# Mutations in an antibody Fv designed against ribonuclease P protein

Target sequence: MIKISQKFIKSSRIQRAEDFRKTFQQGEKQKRGGLVVYVKPNDLGFARVGLVISKKIVPNAINRNRLKRLIRESFRLNQQRLPDVDIIVVVTRRSLYNNQVFLCDLDKQWSSLAISYNRA

Starting Fv: VH: EVQLVQSGAEVKKPGSSVKVSCKASGGDSDILNISWVRQAPGQGLEWMGGIDLLVGITNYAQKFQGRVTITADESTSTAYMELSSLRSEDTAVYYCAREPLLFDNNDSWGQGTLVTVSS VL: NFMLTQPHSVSESPGKTVTISCTRSSGSINSNRLYWYQQRPGSAPTTVIYRGKNRPSGVPDRFSGSIDSSSNSASLTISGLKTEDEADYYCQSSDSSSPDRVFGGGTKLTVL

Here is the predicted structure of the unmutated complex.
């Protein structure tokens, strides 16, 4: 039986404030370019993603929505190879620059987690 | 390459407080994630707490809860640790260090600040 | 919380190999959260192993780290021992369920 159905792809977002807070407090951190990710193991059997893109860092709402779509689509394409972790992606700077550089940095984050992050 | 430079040695009386600063400079001088670790004379390293300024979270070791306050000022790239109600057993070298990253080494420790508590 | 136990001291001759152990008291040892620091007299610590077995740039390949799940321990191995390796060595780890960082008690390495 396939572990993850099409239904669970939409529920692959971190939704509860408590889960965000625990991941920030207890997760491990990695930086690449203008992206910081926080990573914490979960017991769900699949990876989840949360996003933090503040108005202070990205003032334009259209640009914030564009970045959300890019990050979610990139996650969706990579979820099956990721370990069972909650991942929060925080955008810190360089939101206005080349989309290909942004996606490259994001893909490097996914690859590092898929290859190097061991479940206990 | 980032360097962490701490404030100078201090001599304090029991019952007082001390505030040690830790300024990041050079390279990627971000202070978003700083830990504080102390070492009493002839003893090992002891984690006191840390701050994640990016998300506004501060964590303290249970032993120091209520006596330690960790803050940071991003505009000056400086983190601070304040320890109150000082006792003679708080005599130690106090270090700041950048929090480790998952896939990259973060080998930035301050030079240490000696705090001596004596009457 | 858990404790990390290290031997108080180890000694060995130049050119030989020494191994320093770090045993976790409760919960499973996690290589992703396991670090080794070297502290020479009068100096701040520096990282010699991160995430169980990885060497930072500038750390000689004679330093290596390993994990033994069956004994719930980590090891720092220094081969080709040099007098400059004489220092205190600390392991450090954490849990995914706690923000706390835990240091081992430290090991004094003497190179005779």
């Amino acid at each position: 039986m396939i572990k993850i159905s099409q239904k669970f792809i939409k529920s692959s977002r971190i939704q509860r404030a408590e889960d965000f807070r625990k991941t920030f407090q207890q997760g491990e951190k990695q930086k690449r370019g203008g992206l910081v990710v926080y990573v914490k193991p979960n017991d769900l059997g699949f990876a989840r993603v949360g996003l933090v893109i503040s108005k202070k860092i990205v003032p334009n709402a259209i640009n914030r929505n564009r970045l959300k779509r890019l990050i979610r689509e990139s996650f969706r394409l990579n979820q099956q190879r990721l370990p069972d972790v909650d991942i929060i992606v925080v955008v810190t700077r360089r939101s206005l620059y080349n989309n290909q550089v942004f996606l490259c940095d994001l893909d490097k984050q996914w690859s590092s987690l898929a290859i190097s992050y061991n479940r206990a | 390459e980032v360097q962490l430079v701490q404030s100078g040695a201090e001599v304090k009386k029991p019952g007082s407080s001390v505030k040690v600063s830790c300024k990041a400079s050079g390279g990627d001088s971000d202070i978003l994630n700083i830990s504080w670790v102390r070492q009493a004379p002839g003893q090992g390293l002891e984690w006191m707490g840390g701050i994640d300024l990016l998300v506004g979270i501060t964590n303290y070791a249970q032993k120091f809860q209520g006596r330690v306050t960790i803050t940071a000022d991003e505009s000056t790239s400086t983190a601070y640790m304040e320890l109150s109600s000082l006792r003679s057993e708080d005599t130690a070298v106090y270090y700041c260090a950048r929090e480790p990253l998952l896939f990259d080494n973060n080998d930035s420790w301050g030079q240490g600040t000696l705090v001596t508590v004596s009457s | 919380n858990f404790m990390l136990t290290q031997p108080h001291s180890v000694s060995e001759s130049p050119g030989k190999t020494v191994t320093i152990s770090c045993t976790r008291s409760s919960g499973s040892i996690n290589s992703n959260r396991l670090y080794w620091y070297q502290q020479r007299p009068g100096s701040a610590p520096t990282t010699v192993i991160y995430r169980g077995k990885n060497r930072p740039s500038g750390v000689p390949d004679r330093f290596s780290g390993s994990i033994d799940s069956s004994s719930n321990s980590a090891s720092l191995t220094i081969s080709g021992l040099k007098t400059e390796d004489e220092a205190d060595y600390y392991c450090q780890s954490s849990d995914s369920s706690s923000p706390d960082r835990v240091f081992g008690g430290g090991t004094k390495l003497t190179v005779l």

The target was the protein component of ribonuclease P from Gammaproteobacteria. All structures and outcomes described here were predicted, and none was measured. Binder residues are prefixed HC (heavy chain) or LC (light chain) and numbered sequentially along each chain; unprefixed residues belong to the target.

The site centred on a largely charged strand running from Glu28 to Arg32. Beside it, Val36, Tyr38 and Val90 formed a hydrophobic patch with the helical Phe24, while Gln25, Gln26 and a second helix bearing Ser112, Ser116 and Tyr117 offered polar groups. Each trial was built on and compared with the best design so far, termed the reference.

## HC p.Asp52Tyr/p.Leu101Ile

HC Asp52, in CDR-H2, lay against Tyr38 and hydrogen-bonded to it, and HC Leu101, in CDR-H3, rested on Lys29. Mutating both was computed to be strongly unfavorable. No binding arrangement could be predicted reliably. A bulky ring may have fitted poorly where a small carboxylate had been, although neither mutation was tested alone.

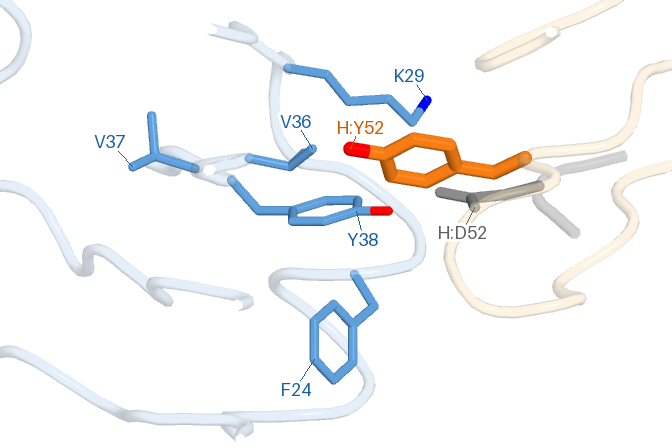
HC p.Asp52Tyr overlaid on the earlier pose near Lys29 and Tyr38, with the old side chain gray, the new one orange and target residues blue. Dashes in these pictures mark polar contacts in a single prediction; the discussion ignores those that don't recur across predictions.

## HC p.Val55Ile/p.Leu102Ile

HC Val55 (CDR-H2) touched Phe24 and Tyr38, while HC Leu102 (CDR-H3) touched Gln30 and shared a backbone-to-backbone hydrogen bond with Lys29. The pair was computed to be favorable and entered the reference. Both isoleucines retained these contacts, and HC Ile102 added packing against Glu28 and Lys29 and a backbone hydrogen bond to Gln30. A closer fit to the strand was a plausible cause, but the larger HC Ile55 may also have contributed.

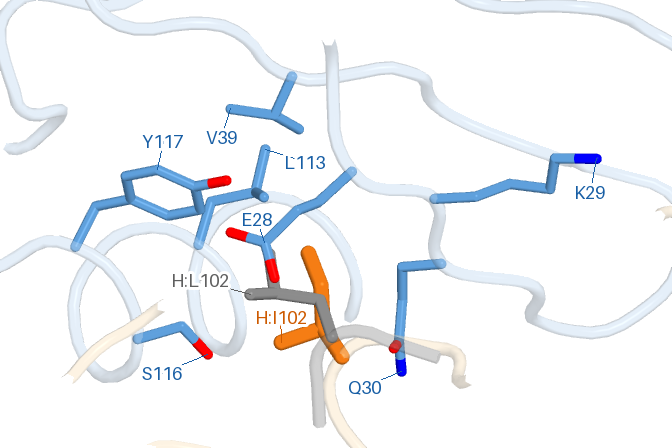
HC p.Leu102Ile beside Glu28, Lys29 and Gln30.

## HC p.Phe103Gly/LC p.Arg33Ser

In CDR-H3, HC Phe103 covered Gln30, Ser112 and Ser116, and its backbone hydrogen-bonded to Gln30. LC Arg33, in CDR-L1, hydrogen-bonded to the Gln26 backbone. Shortening both was computed to be unfavorable. The glycine held no consistent contact and the serine only grazed Glu28, so lost aromatic packing, lost hydrogen bonds or both could have been responsible.

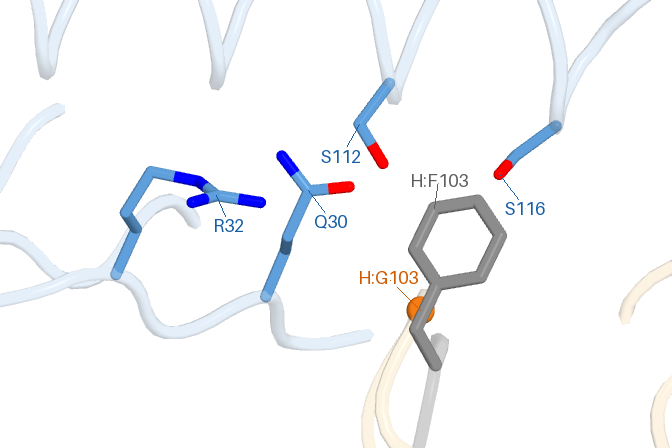
HC p.Phe103Gly with Gln30, Ser112 and Ser116.

## HC p.Leu32Tyr/LC p.Arg51Leu

HC Leu32 (CDR-H1) brushed Lys29, and LC Arg51 (CDR-L2) formed a salt bridge with Glu28 and a hydrogen bond to the Ser116 backbone. The computed effect was highly unfavorable, and the placement of the Fv became uncertain. Leucine could supply neither polar interaction, which offered one explanation; crowding by the tyrosine was another.

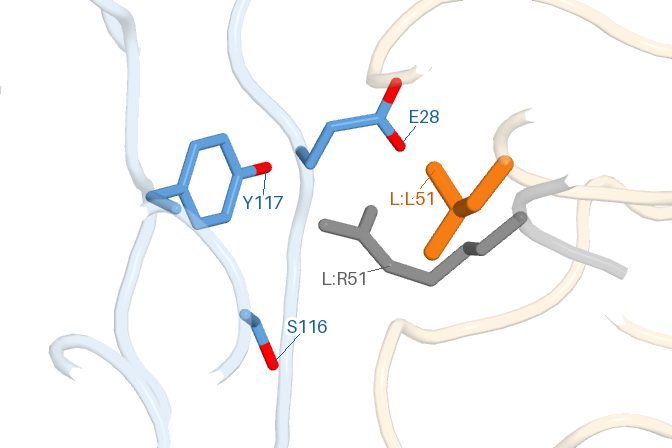
LC p.Arg51Leu near Glu28, Ser116 and Tyr117.

## LC p.Arg33Thr

LC Arg33, the partner of the Gln26 backbone, was next mutated alone. Threonine was computed to be strongly unfavorable, yielding no dependable model of the complex. It was probably too short to reach Gln26, though the contacts did not explain why it fared worse than the earlier serine-containing pair.

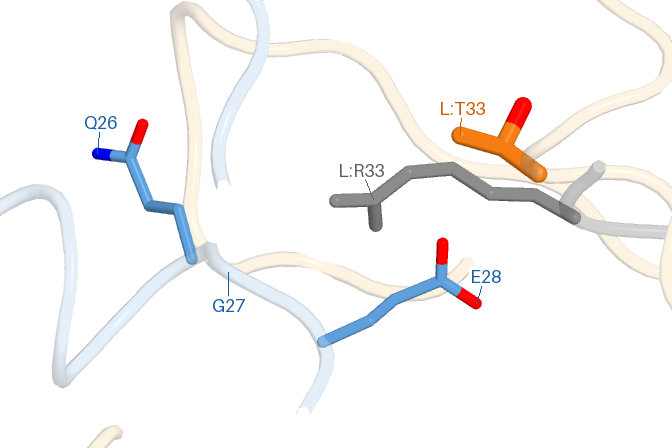
LC p.Arg33Thr alongside Gln26, Gly27 and Glu28.

## HC p.Ile55Trp/p.Asn59Thr

Within CDR-H2, HC Ile55 sat against Phe24 and Tyr38, and HC Asn59 just reached Gln25. Together these mutations were computed to be very unfavorable. Their contacts could not be assigned with confidence. Tryptophan may have been too large for the hydrophobic patch, but an effect of the threonine could not be excluded.

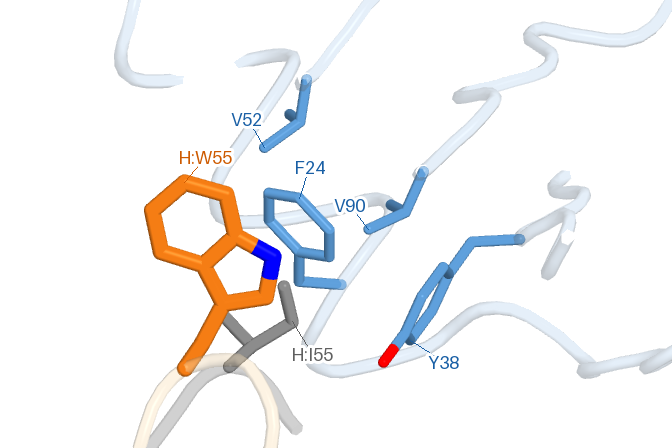
HC p.Ile55Trp with Phe24, Tyr38 and Val90.

## HC p.Asn33Thr

HC Asn33, in CDR-H1, hydrogen-bonded to Lys29. Its replacement was computed to be favorable and was carried forward in the reference. Threonine preserved the bond; elsewhere, HC Asp28 gained a salt bridge with Arg94 and HC Leu54 lost contact with Tyr38. The branched side chain perhaps settled the loop differently while its hydroxyl still satisfied the lysine.

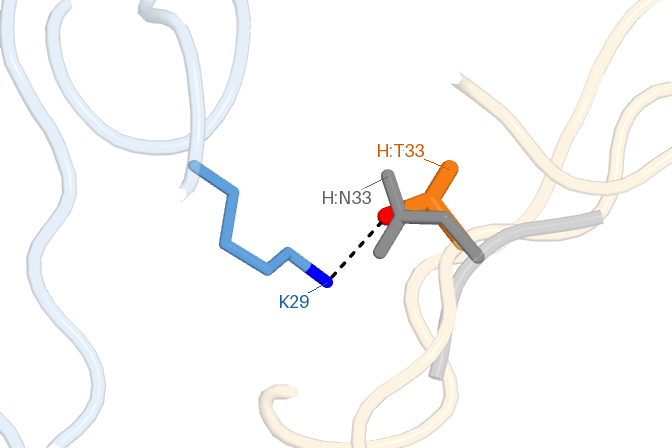
HC p.Asn33Thr next to Lys29.

## LC p.Asn32Arg

LC Asn32, in CDR-L1, made glancing contact with Glu28, Ser116 and Tyr117. Arginine was computed to be roughly neutral and was not retained. It packed against Tyr117, and hydrogen bonds appeared between HC Asn59 and the Gln25 backbone and between LC Arg51 and Ser116. Loss of the bridge from HC Asp28 to Arg94 may have offset these gains.

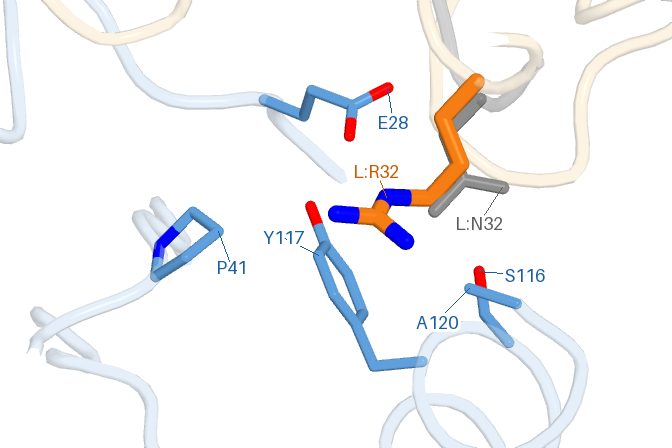
LC p.Asn32Arg near Glu28, Ser116 and Tyr117.

## HC p.Leu101Pro

HC Leu101 lay against Lys29. Proline at this position was computed to be unfavorable. It still touched Lys29, and the gains elsewhere included a salt bridge from HC Asp30 to Lys31, although HC Leu54 parted from Val90. The contacts gave no clear cause; proline may have constrained CDR-H3 just beside its backbone pairing with the strand.

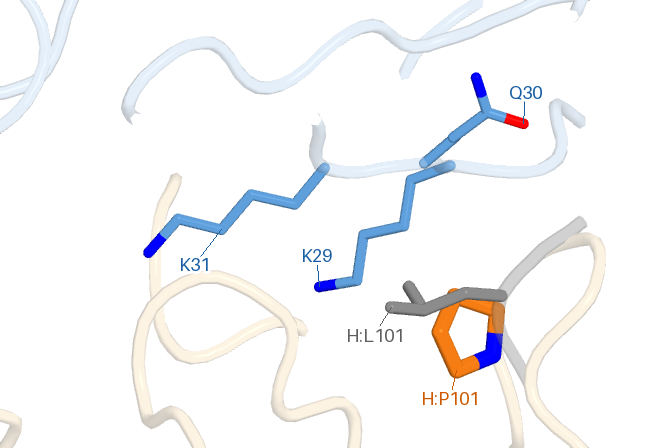
HC p.Leu101Pro with Lys29, Gln30 and Lys31.

## HC p.Leu54Ile/p.Ile102Val

HC Leu54 (CDR-H2) contacted Val36 and Val90, and HC Ile102 spanned Glu28 to Gln30. These conservative mutations were computed to be strongly unfavorable. HC Ile54 no longer reached Val90, and HC Val102 stopped packing against Glu28 and Lys29, though its backbone bond survived. HC Asp28 also released Lys31, and HC Ile31 lost its backbone hydrogen bond to Lys29. Exact shape therefore seemed to matter at one or both positions, with effects extending into CDR-H1.

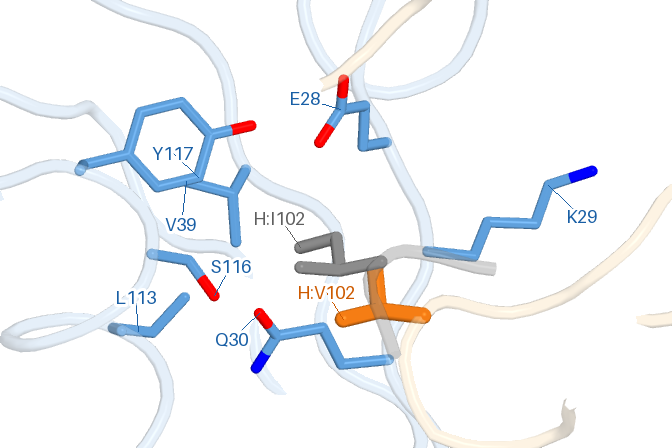
HC p.Ile102Val beside Glu28, Lys29 and Gln30.

## LC p.Arg33His

In this reference, LC Arg33 leaned on Glu28 as well as bonding to the Gln26 backbone. The computed outcome for histidine was unfavorable. It touched and hydrogen-bonded to Glu28 but gave up Gln26, while other contacts were both gained and lost. As with serine and threonine, insufficient reach or the loss of a full positive charge was a likely reason.

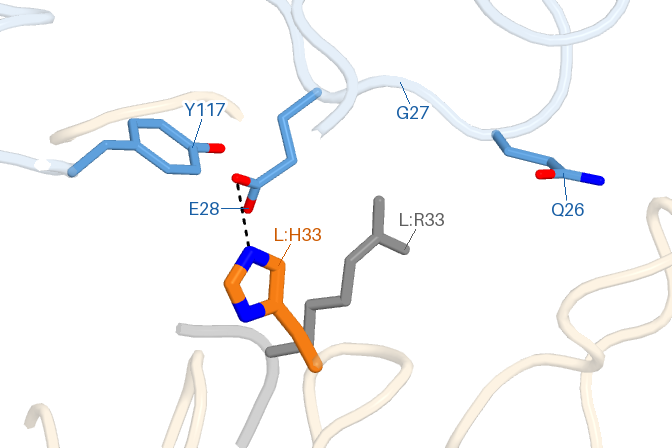
LC p.Arg33His with Gln26, Glu28 and Tyr117.

## LC p.Ser31Ala

LC Ser31, in CDR-L1, had no persistent contact with the target. The mutation was computed to be essentially neutral, and the reference stood. Alanine was equally uninvolved, suggesting that the hydroxyl had contributed little.

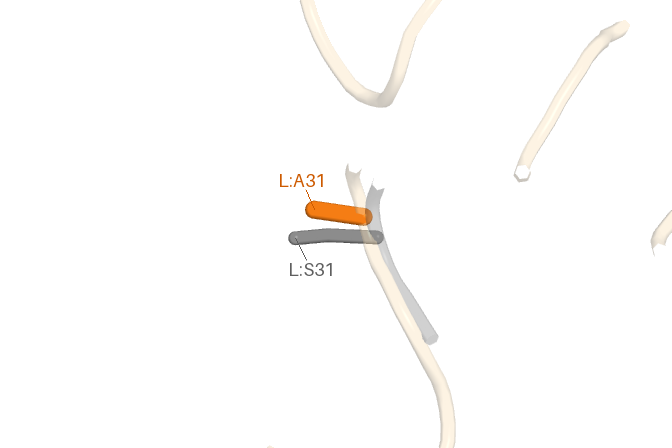
LC p.Ser31Ala, with no target residue near enough to draw.

## HC p.Ile31Gln

HC Ile31 (CDR-H1) rested on Lys31 and Val36, and its backbone hydrogen-bonded to Lys29. Glutamine was computed to make little difference and was not adopted. It kept the backbone bond but turned to Thr92 for packing and a hydrogen bond. HC Asn59 gained a bond to the Gln25 backbone while HC Asp28 lost Arg94, so the exchanges apparently balanced.

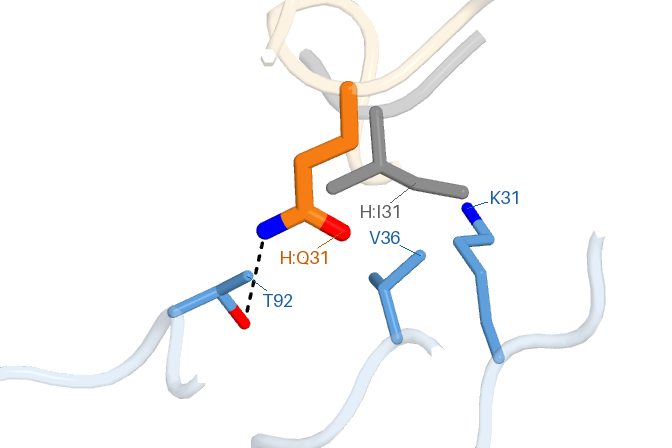
HC p.Ile31Gln among Lys31, Val36 and Thr92.

## HC p.Pro100Leu/LC p.Asn32Arg

HC Pro100 (CDR-H3) lacked a stable target contact, and LC Asn32 skimmed Glu28, Ser116 and Tyr117. Computed to be about neutral, the pair left the reference unchanged. The leucine remained unengaged, whereas the arginine packed against those same residues, forming a salt bridge with Glu28 and a hydrogen bond to the Ser116 backbone. Losses elsewhere, notably the backbone bond from HC Ile102 to Lys29, may have cancelled the benefit.

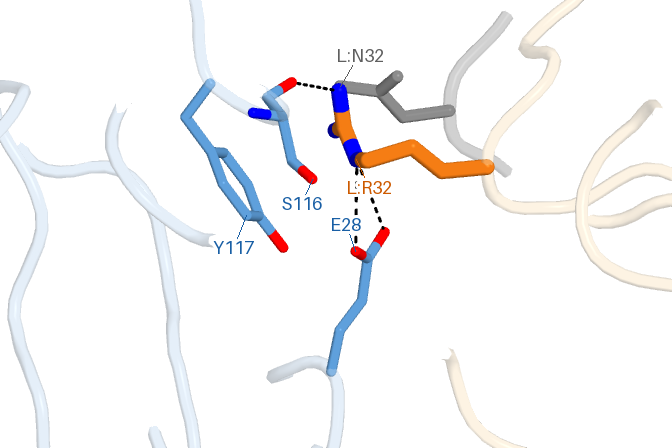
LC p.Asn32Arg in the double mutant, with Glu28, Ser116 and Tyr117.

## HC p.Asn33Thr/p.Val55Ile/p.Leu102Ile

The best design carried these three mutations and was computed to be far more favorable than the starting Fv, with a confidently predicted interface.

Final Fv: VH: EVQLVQSGAEVKKPGSSVKVSCKASGGDSDILTISWVRQAPGQGLEWMGGIDLLIGITNYAQKFQGRVTITADESTSTAYMELSSLRSEDTAVYYCAREPLIFDNNDSWGQGTLVTVSS VL: NFMLTQPHSVSESPGKTVTISCTRSSGSINSNRLYWYQQRPGSAPTTVIYRGKNRPSGVPDRFSGSIDSSSNSASLTISGLKTEDEADYYCQSSDSSSPDRVFGGGTKLTVL

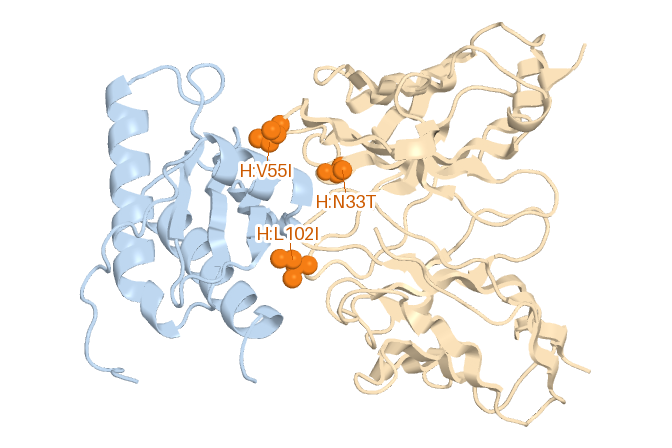
The final complex, with the target pale blue, the binder pale orange and side chains differing from the start as orange spheres.

Overall, the predictions favored a binder that gripped the charged strand while covering the adjoining hydrophobic patch. Along the strand, this meant hydrophobic CDR-H3 residues: HC Leu101 on Lys29, HC Ile102 paired with its backbone, and the aromatic HC Phe103 reaching the Ser112 helix. The patch was served by medium-sized aliphatic side chains, HC Leu54, HC Ile55 and HC Ile57. Polar partners completed the modelled interface: a small hydroxyl at HC Thr33 and a carboxylate at HC Asp52 for Lys29, HC Asp28 for Lys31 and Arg94, and the long, basic LC Arg33 and LC Arg51 for the Gln26 backbone and Glu28, respectively.

The predictions most directly disfavored shorter replacements for LC Arg33 and proline in place of HC Leu101. Paired mutations also argued, less specifically, against large aromatics at HC positions 52 and 55, removal of HC Phe103 or LC Arg51, and reshaping HC Leu54 while trimming HC Ile102. Extra contacts at the rim brought no predicted gain in binding when others were lost in exchange.